# Recognition of GrpE by a minibinder

The target is the protein GrpE.

Target sequence: MSDEIENEAGNADLEQDATALLNAELEKLTAENAALKEQALRYAAEVENIKRRAEREGNDARAFGIQKFAQSLLGVADVLSRALASVPADVADPAFKNFIAGIDMTEKELAGAFEKNGVKKINPLKGDKFDPNLHQAVMEQPSTDVDGGGVIMVMQAGYELFGRVIRPAMVAVAAKGSAPAPAKNGYDSDDADTGDRIDTQAE

Starting binder: MIEFLESLQDFFENSRKQAEELMEDLEDDDDDDDDEEEKEKILKFLEGMKEAIERMDERVEKLIQKLKAAQS

Co-folded model of the target and the binder:
Amino acid sequence: MSDEIENEAGNADLEQDATALLNAELEKLTAENAALKEQALRYAAEVENIKRRAEREGNDARAFGIQKFAQSLLGVADVLSRALASVPADVADPAFKNFIAGIDMTEKELAGAFEKNGVKKINPLKGDKFDPNLHQAVMEQPSTDVDGGGVIMVMQAGYELFGRVIRPAMVAVAAKGSAPAPAKNGYDSDDADTGDRIDTQAE
Amino acid sequence: MIEFLESLQDFFENSRKQAEELMEDLEDDDDDDDDEEEKEKILKFLEGMKEAIERMDERVEKLIQKLKAAQS
């Protein structure tokens, strides 16, 4: 600030000193105003970043809620399917037959609602290739009909909604009768790994 | 049989409440212009499934009444 040094003495110096002090204070206030404006701009940018993050987090929570709702309806579909699968073939009781028919119609209502509203069933056929994006292997069995790693049967149907898998199909796959020879069984890695002597207890 | 049907109605009620809560959340969150098409798709899904839940609940209720009448 003290950009002006008055080398004069006398009464006129008092007025020049007062003016210099006012100009110094004005310059200081102007700099502080500019600094505050810059700080306000930084806060505005930070607020915008916080707002955008909050919007993203809200969108994620909504997607999770939709998925949980869809999953609860899948639970209903599973219960209905299991009830129908467990029906004895030779029951003649009219009340029981009405009960089962009502369950069957209820299952069909749910399945129709799924199709109408964009819930697509994942239900591979016997012999289809296992797809880790759509399927989950929950059991492995020997098979003479299906190549190793292929789907033998569906234990529980899967579903997707809006192009997103909400539950994979739970499948039984053919046993690995032809699992690839251990890629490193003994050629290489006698020095690197256990392939040379150890895994006698390996499964 | 009636206990099984009543258990289904409990599932339906819980699912209907979930759908209603999600629909309320979507209607309250209208400050996002870019997601208007996605919101509309989700609302149609929730409304469609809520209607299906109500129809299934009505069917199960009728089954319960028929079974009770047959036991009398």

All structures and outcomes described here are a model's predictions and have not been verified by experiment.

## The first helix and the connecting loop

In trial 1, predicted binding after L8A+Q18N was worse than that of the starting design. Both mutations shortened side chains on the binder's first helix, where Leu8 had rested against target Leu80 and Gln18 had grazed target Phe69 and Ser72. The variant had no reliable bound structure. Lost hydrophobic contact at position 8 was a plausible cause, although the pair was not separated.

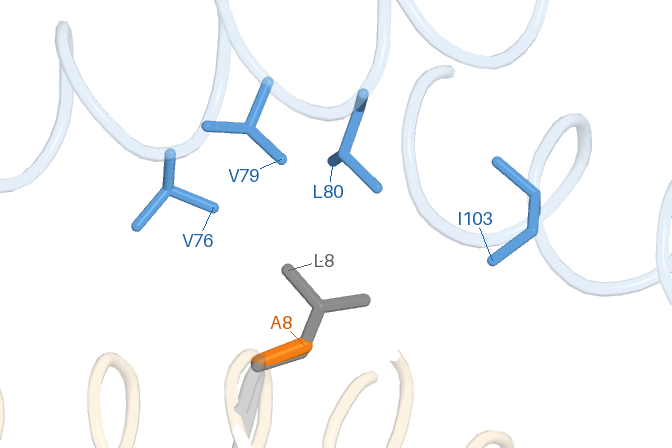
L8A beside target Val76, Val79, Leu80 and Ile103, overlaid on the earlier pose, with the old side chain gray, the new one orange and target residues blue. Only one of the repeated predictions is pictured each time, with dashes for its possible hydrogen bonds; a bond that most other predictions lack is treated as absent in the text.

In trial 2, D29A+K41R strengthened modelled binding. Binder Asp29, in the loop, had formed a salt bridge with target Arg62, which alanine only brushed. On the second helix, Arg41 lay against target Phe162 as lysine had. Arginine's flat, charged end may have suited the aromatic ring, but neither mutation could be credited alone. The salt bridge was evidently dispensable, and both mutations were carried forward.

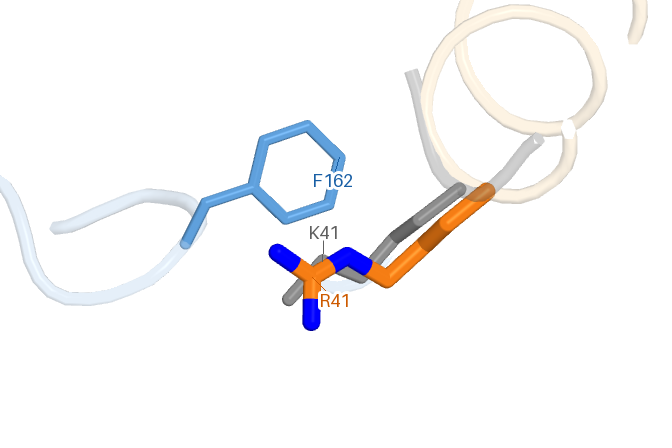
K41R beside target Phe162.

In trial 3, D31V+E40Q was predicted to reduce affinity sharply relative to the best design so far. Each mutation removed a negative charge from the binder, one in the loop and one on the second helix. Neither original residue had touched the target consistently, so the contacts did not explain why the variant could not be placed with confidence.

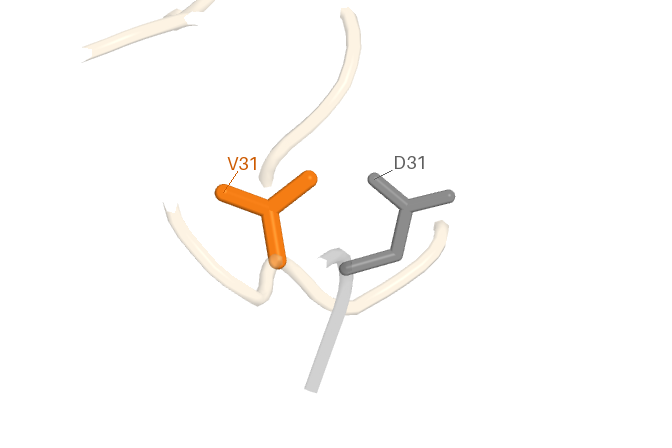
D31V overlaid on the earlier pose, with no target residue near enough to show.

## The helix flanks and ends

In trial 4, Q18M+Q71M was expected to make binding neither stronger nor weaker. In the best design so far, binder Gln18 lay on target Phe69 and hydrogen-bonded to target Ser72. Methionine kept only the ring contact, suggesting that the hydrogen bond was not essential. Position 71, at the binder's far end, made no lasting contact with either side chain. The pair was not kept.

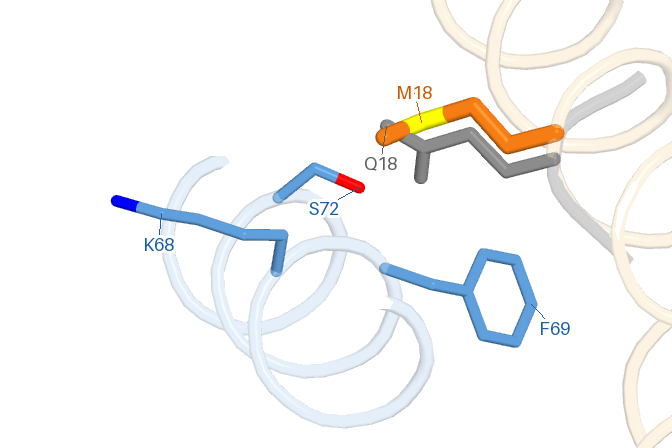
Q18M beside target Lys68, Phe69 and Ser72.

In trial 5, E6K+E38K was modelled as an affinity-reducing change. It reversed a charge on each binder helix, at positions that had no stable target contact before or after. Altered long-range electrostatics might have been responsible, but direct contacts offered no explanation.

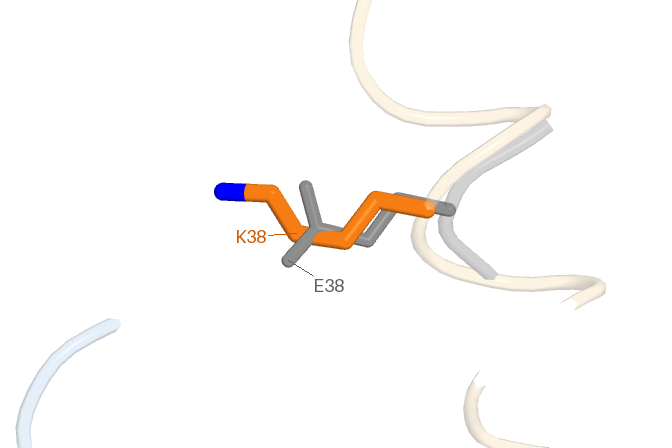
E38K, with no target residue near enough to show.

In trial 6, predicted binding after M1V+L67T was far worse than that of the best design so far. Binder Met1 had covered target Phe96 and Phe99, while Leu67, late in the second helix, had met target Ala95. No dependable complex emerged. The shorter, beta-branched replacements, one of them polar, may have been unable to reach across this hydrophobic patch.

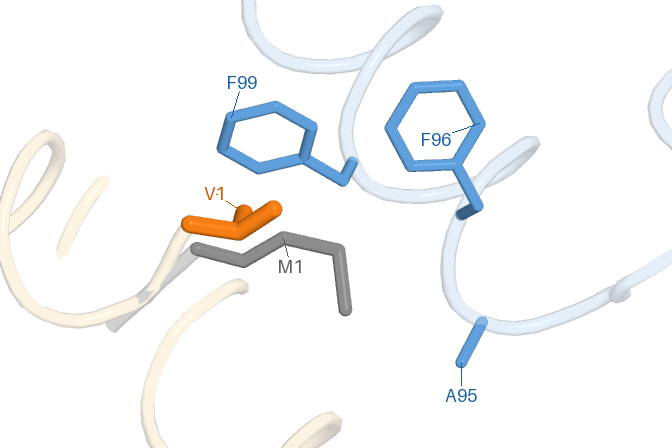
M1V overlaid on the earlier pose, beside target Ala95, Phe96 and Phe99.

## The faces of the two helices

In trial 7, L5F+L8Q weakened modelled binding. Leu5 and Leu8 of the binder's first helix had packed against target Phe99 and Leu80, respectively. The variant adopted a different pose, with both new residues against target Leu26 and Gln8 hydrogen-bonded to target Thr30. Together with trial 1, this suggested that the original site favored a sizeable nonpolar residue at position 8, though each trial included a second mutation.

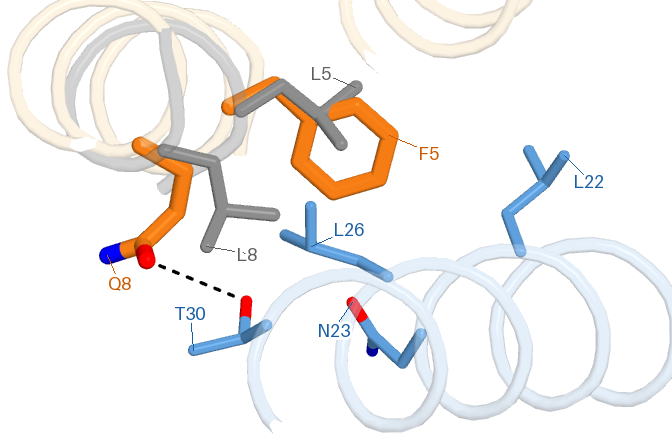
L8Q and L5F near target Leu22, Asn23, Leu26 and Thr30, with the old binder overlaid on the new pose.

In trial 8, A52L+R55N was predicted to lower affinity greatly. On the binder's second helix, Ala52 had lightly touched target Glu109 and Ala113, and Arg55 had lain along Glu109 and formed a salt bridge with it. The variant yielded no trustworthy pose. Leucine may have crowded a narrow space, or the short, neutral asparagine may have left the glutamate without a needed partner.

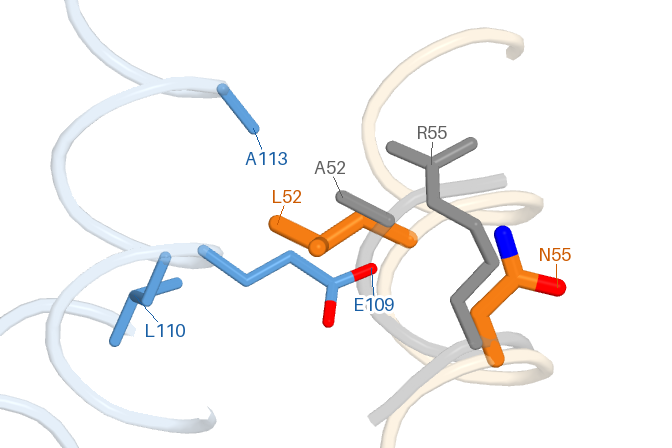
A52L and R55N beside target Glu109, Leu110 and Ala113.

In trial 9, there was reason to expect that A19I+K44I made binding much weaker. Binder Ala19, on the first helix, had sat against target Phe69, while Lys44, on the second, had only skimmed target Asn117. The binding mode became uncertain. A branched isoleucine might not have fitted where a methyl group met the ring, although an effect of losing the lysine could not be excluded.

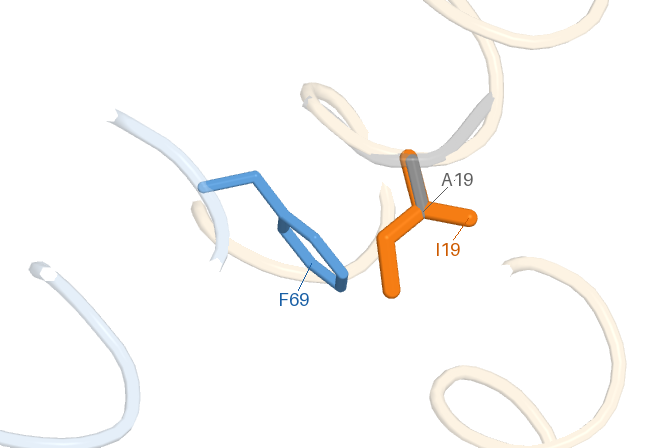
A19I overlaid on the earlier pose, beside target Phe69.

In trial 10, M49S+V60N was computed to be a strongly affinity-reducing change. Binder Met49, midway along the second helix, had nestled among target Phe69, Leu73, Ala113, Phe114 and Asn117, whereas Val60 had scarcely reached target Thr106. The model found no convincing pose for the variant. A small, polar serine would probably have left a largely hydrophobic pocket empty, though Asn60 may also have contributed.

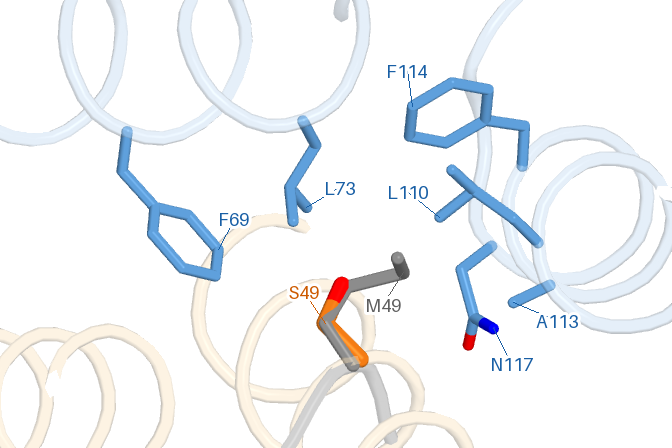
M49S beside target Phe69, Leu73, Leu110, Ala113, Phe114 and Asn117.

## The surface around target Ile66 and Phe69

In trial 11, predicted binding after D31V+I42D was far better than that of the best design so far. Binder Val31, like the aspartate before it, stayed clear of the target, and Asp42, on the second helix, rested on target Ile66 as isoleucine had. Elsewhere, binder Met1 gained contact with target Ala95, and binder Arg55 stopped packing on target Glu109 but kept its salt bridge.

These small shifts did not explain so large a gain. Asp42 might have benefited from the positive charge of nearby target Arg62, but no salt bridge appeared. D31V had also been part of the much poorer variant in trial 3, so its value could not be judged apart from its partner. Both mutations were carried forward.

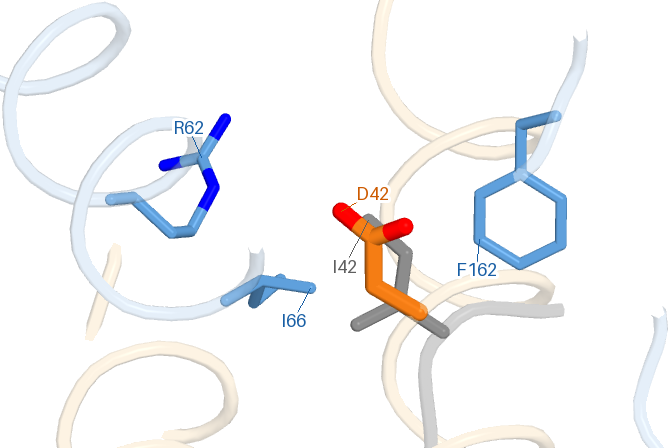
I42D beside target Arg62, Ile66 and Phe162.

In trial 12, Q18M+M23I left modelled binding essentially as it was. On the binder's first helix, Met18 retained the contact with target Phe69 and added target Lys68, while position 23 remained off the interface. Binder Ser15 gained a hydrogen bond to target Ser72. The extra contacts brought no clear advantage, and the pair was set aside.

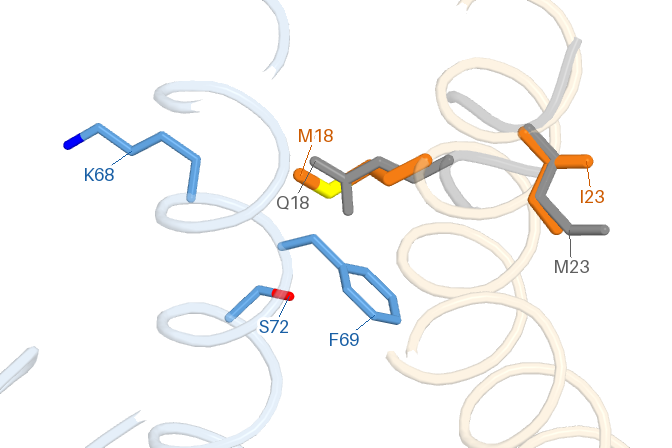
Q18M and M23I, shown with target Lys68, Phe69 and Ser72.

In trial 13, Q18M+I53L was predicted to preserve affinity. Binder Met18 again reached target Lys68 as well as Phe69. On the second helix, Leu53 met target Phe69 and Leu73 just as isoleucine had, and binder Met49 picked up contact with Leu73. The two isomers apparently served this nonpolar surface about equally well, and the best design so far was unchanged.

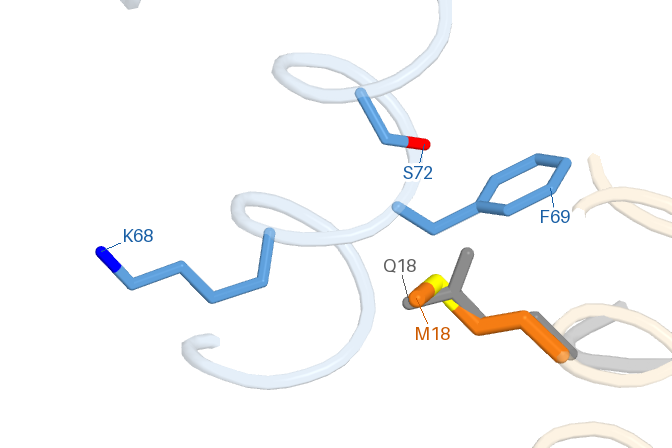
Q18M beside target Lys68, Phe69 and Ser72.

## Positions along the rim

In trial 14, F4Y+K44Q was expected to make binding neither tighter nor looser. Tyr4, on the binder's first helix, kept phenylalanine's contacts with target Val79, Phe99 and Ile103 and added a hydrogen bond to the Val79 backbone. That bond may only have repaid the cost of taking the hydroxyl out of water. Binder Gln44 brushed target Asn117 as lysine had. Neither mutation was retained.

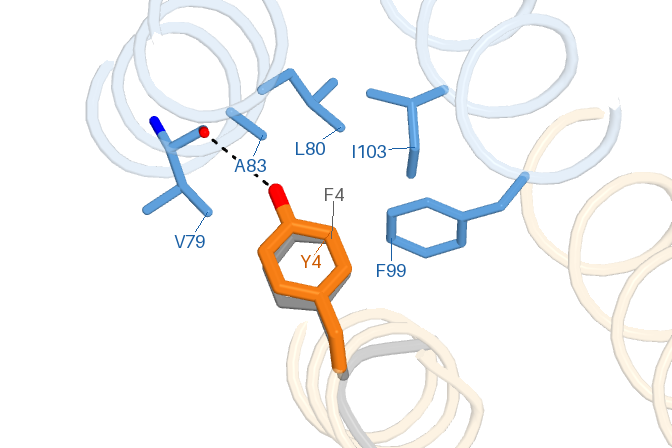
F4Y beside target Val79, Leu80, Ala83, Phe99 and Ile103.

In trial 15, L26F+I53V was modelled as an affinity-neutral change. Binder Phe26, late in the first helix, kept leucine's contact with target Arg62 and took up target Ile66, which binder Leu22 released. The smaller binder Val53 lost target Phe69 and hardly reached target Leu73. Binder Phe12 and Asp35 gained contacts with target Val76 and Asn59, respectively, and binder Glu38 formed a salt bridge with Arg62. Gains and losses may have cancelled, and the variant was not adopted.

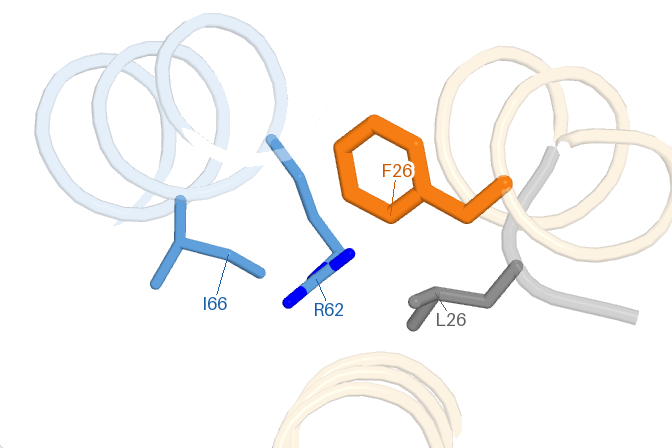
L26F beside target Arg62 and Ile66.

In trial 16, predicted binding after F12M+L63Y was worse than that of the best design so far. Binder Phe12, on the first helix, had grazed target Val76 and Thr106, whereas methionine held no lasting contact. On the second helix, Leu63 had packed on target Phe99 and Gly102, but tyrosine exchanged Phe99 for target Ala101. Either loss of nonpolar contact could have accounted for the decline.

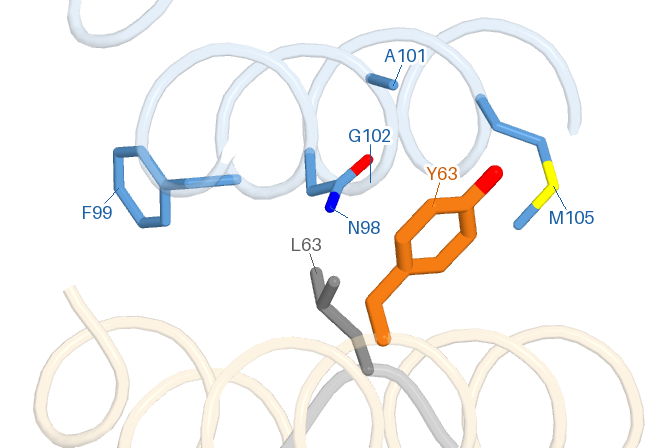
L63Y beside target Asn98, Phe99, Ala101, Gly102 and Met105.

## What the GrpE surface favored

The best design overall came from trial 11 and carried D29A+D31V+K41R+I42D. Its interface was modelled with confidence, and its predicted binding was far better than at the start.

Final binder: MIEFLESLQDFFENSRKQAEELMEDLEDADVDDDDEEEKERDLKFLEGMKEAIERMDERVEKLIQKLKAAQS

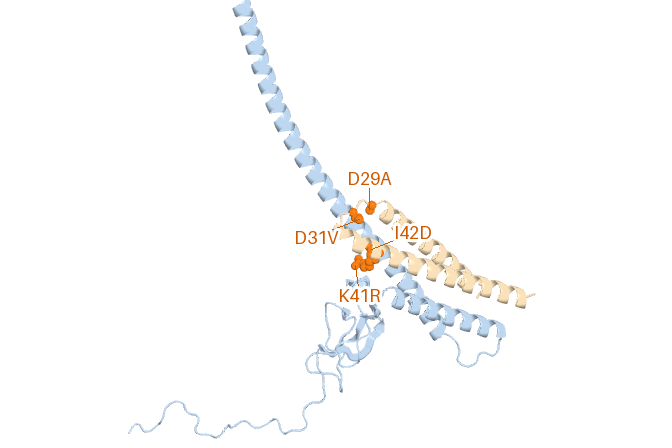
The final complex, with the target pale blue, the binder pale orange and the side chains that differ from the start as orange spheres.

The predictions favored a long hydrophobic face spread over both binder helices. Binder Ala19, Leu22, Phe45, Leu46, Met49 and Ile53 surrounded target Phe69, with Phe45 also reaching target Leu161 and Phe162. Binder Met1, Phe4, Leu5, Leu63 and Leu67 covered the patch around target Ala95 and Phe99, while Leu8 met target Leu80 and Met56 met target Leu110. Long, positive side chains at binder positions 55 and 59 paired with target Glu109, and the favored design placed Arg41 on target Phe162 and Asp42 on target Ile66.

Since mutations came in pairs, preferences at single positions remained inferences. The predictions tolerated glutamine or methionine at binder position 18, either phenylalanine or tyrosine at 4, and isoleucine, leucine or valine at 53, and added hydrogen bonds brought no evident gain. They disfavored variants that put shorter or polar residues at 1, 8, 49 or 67, enlarged Ala19, Ala52 or Leu63, removed the charge of Arg55, or reversed those of Glu6 and Glu38.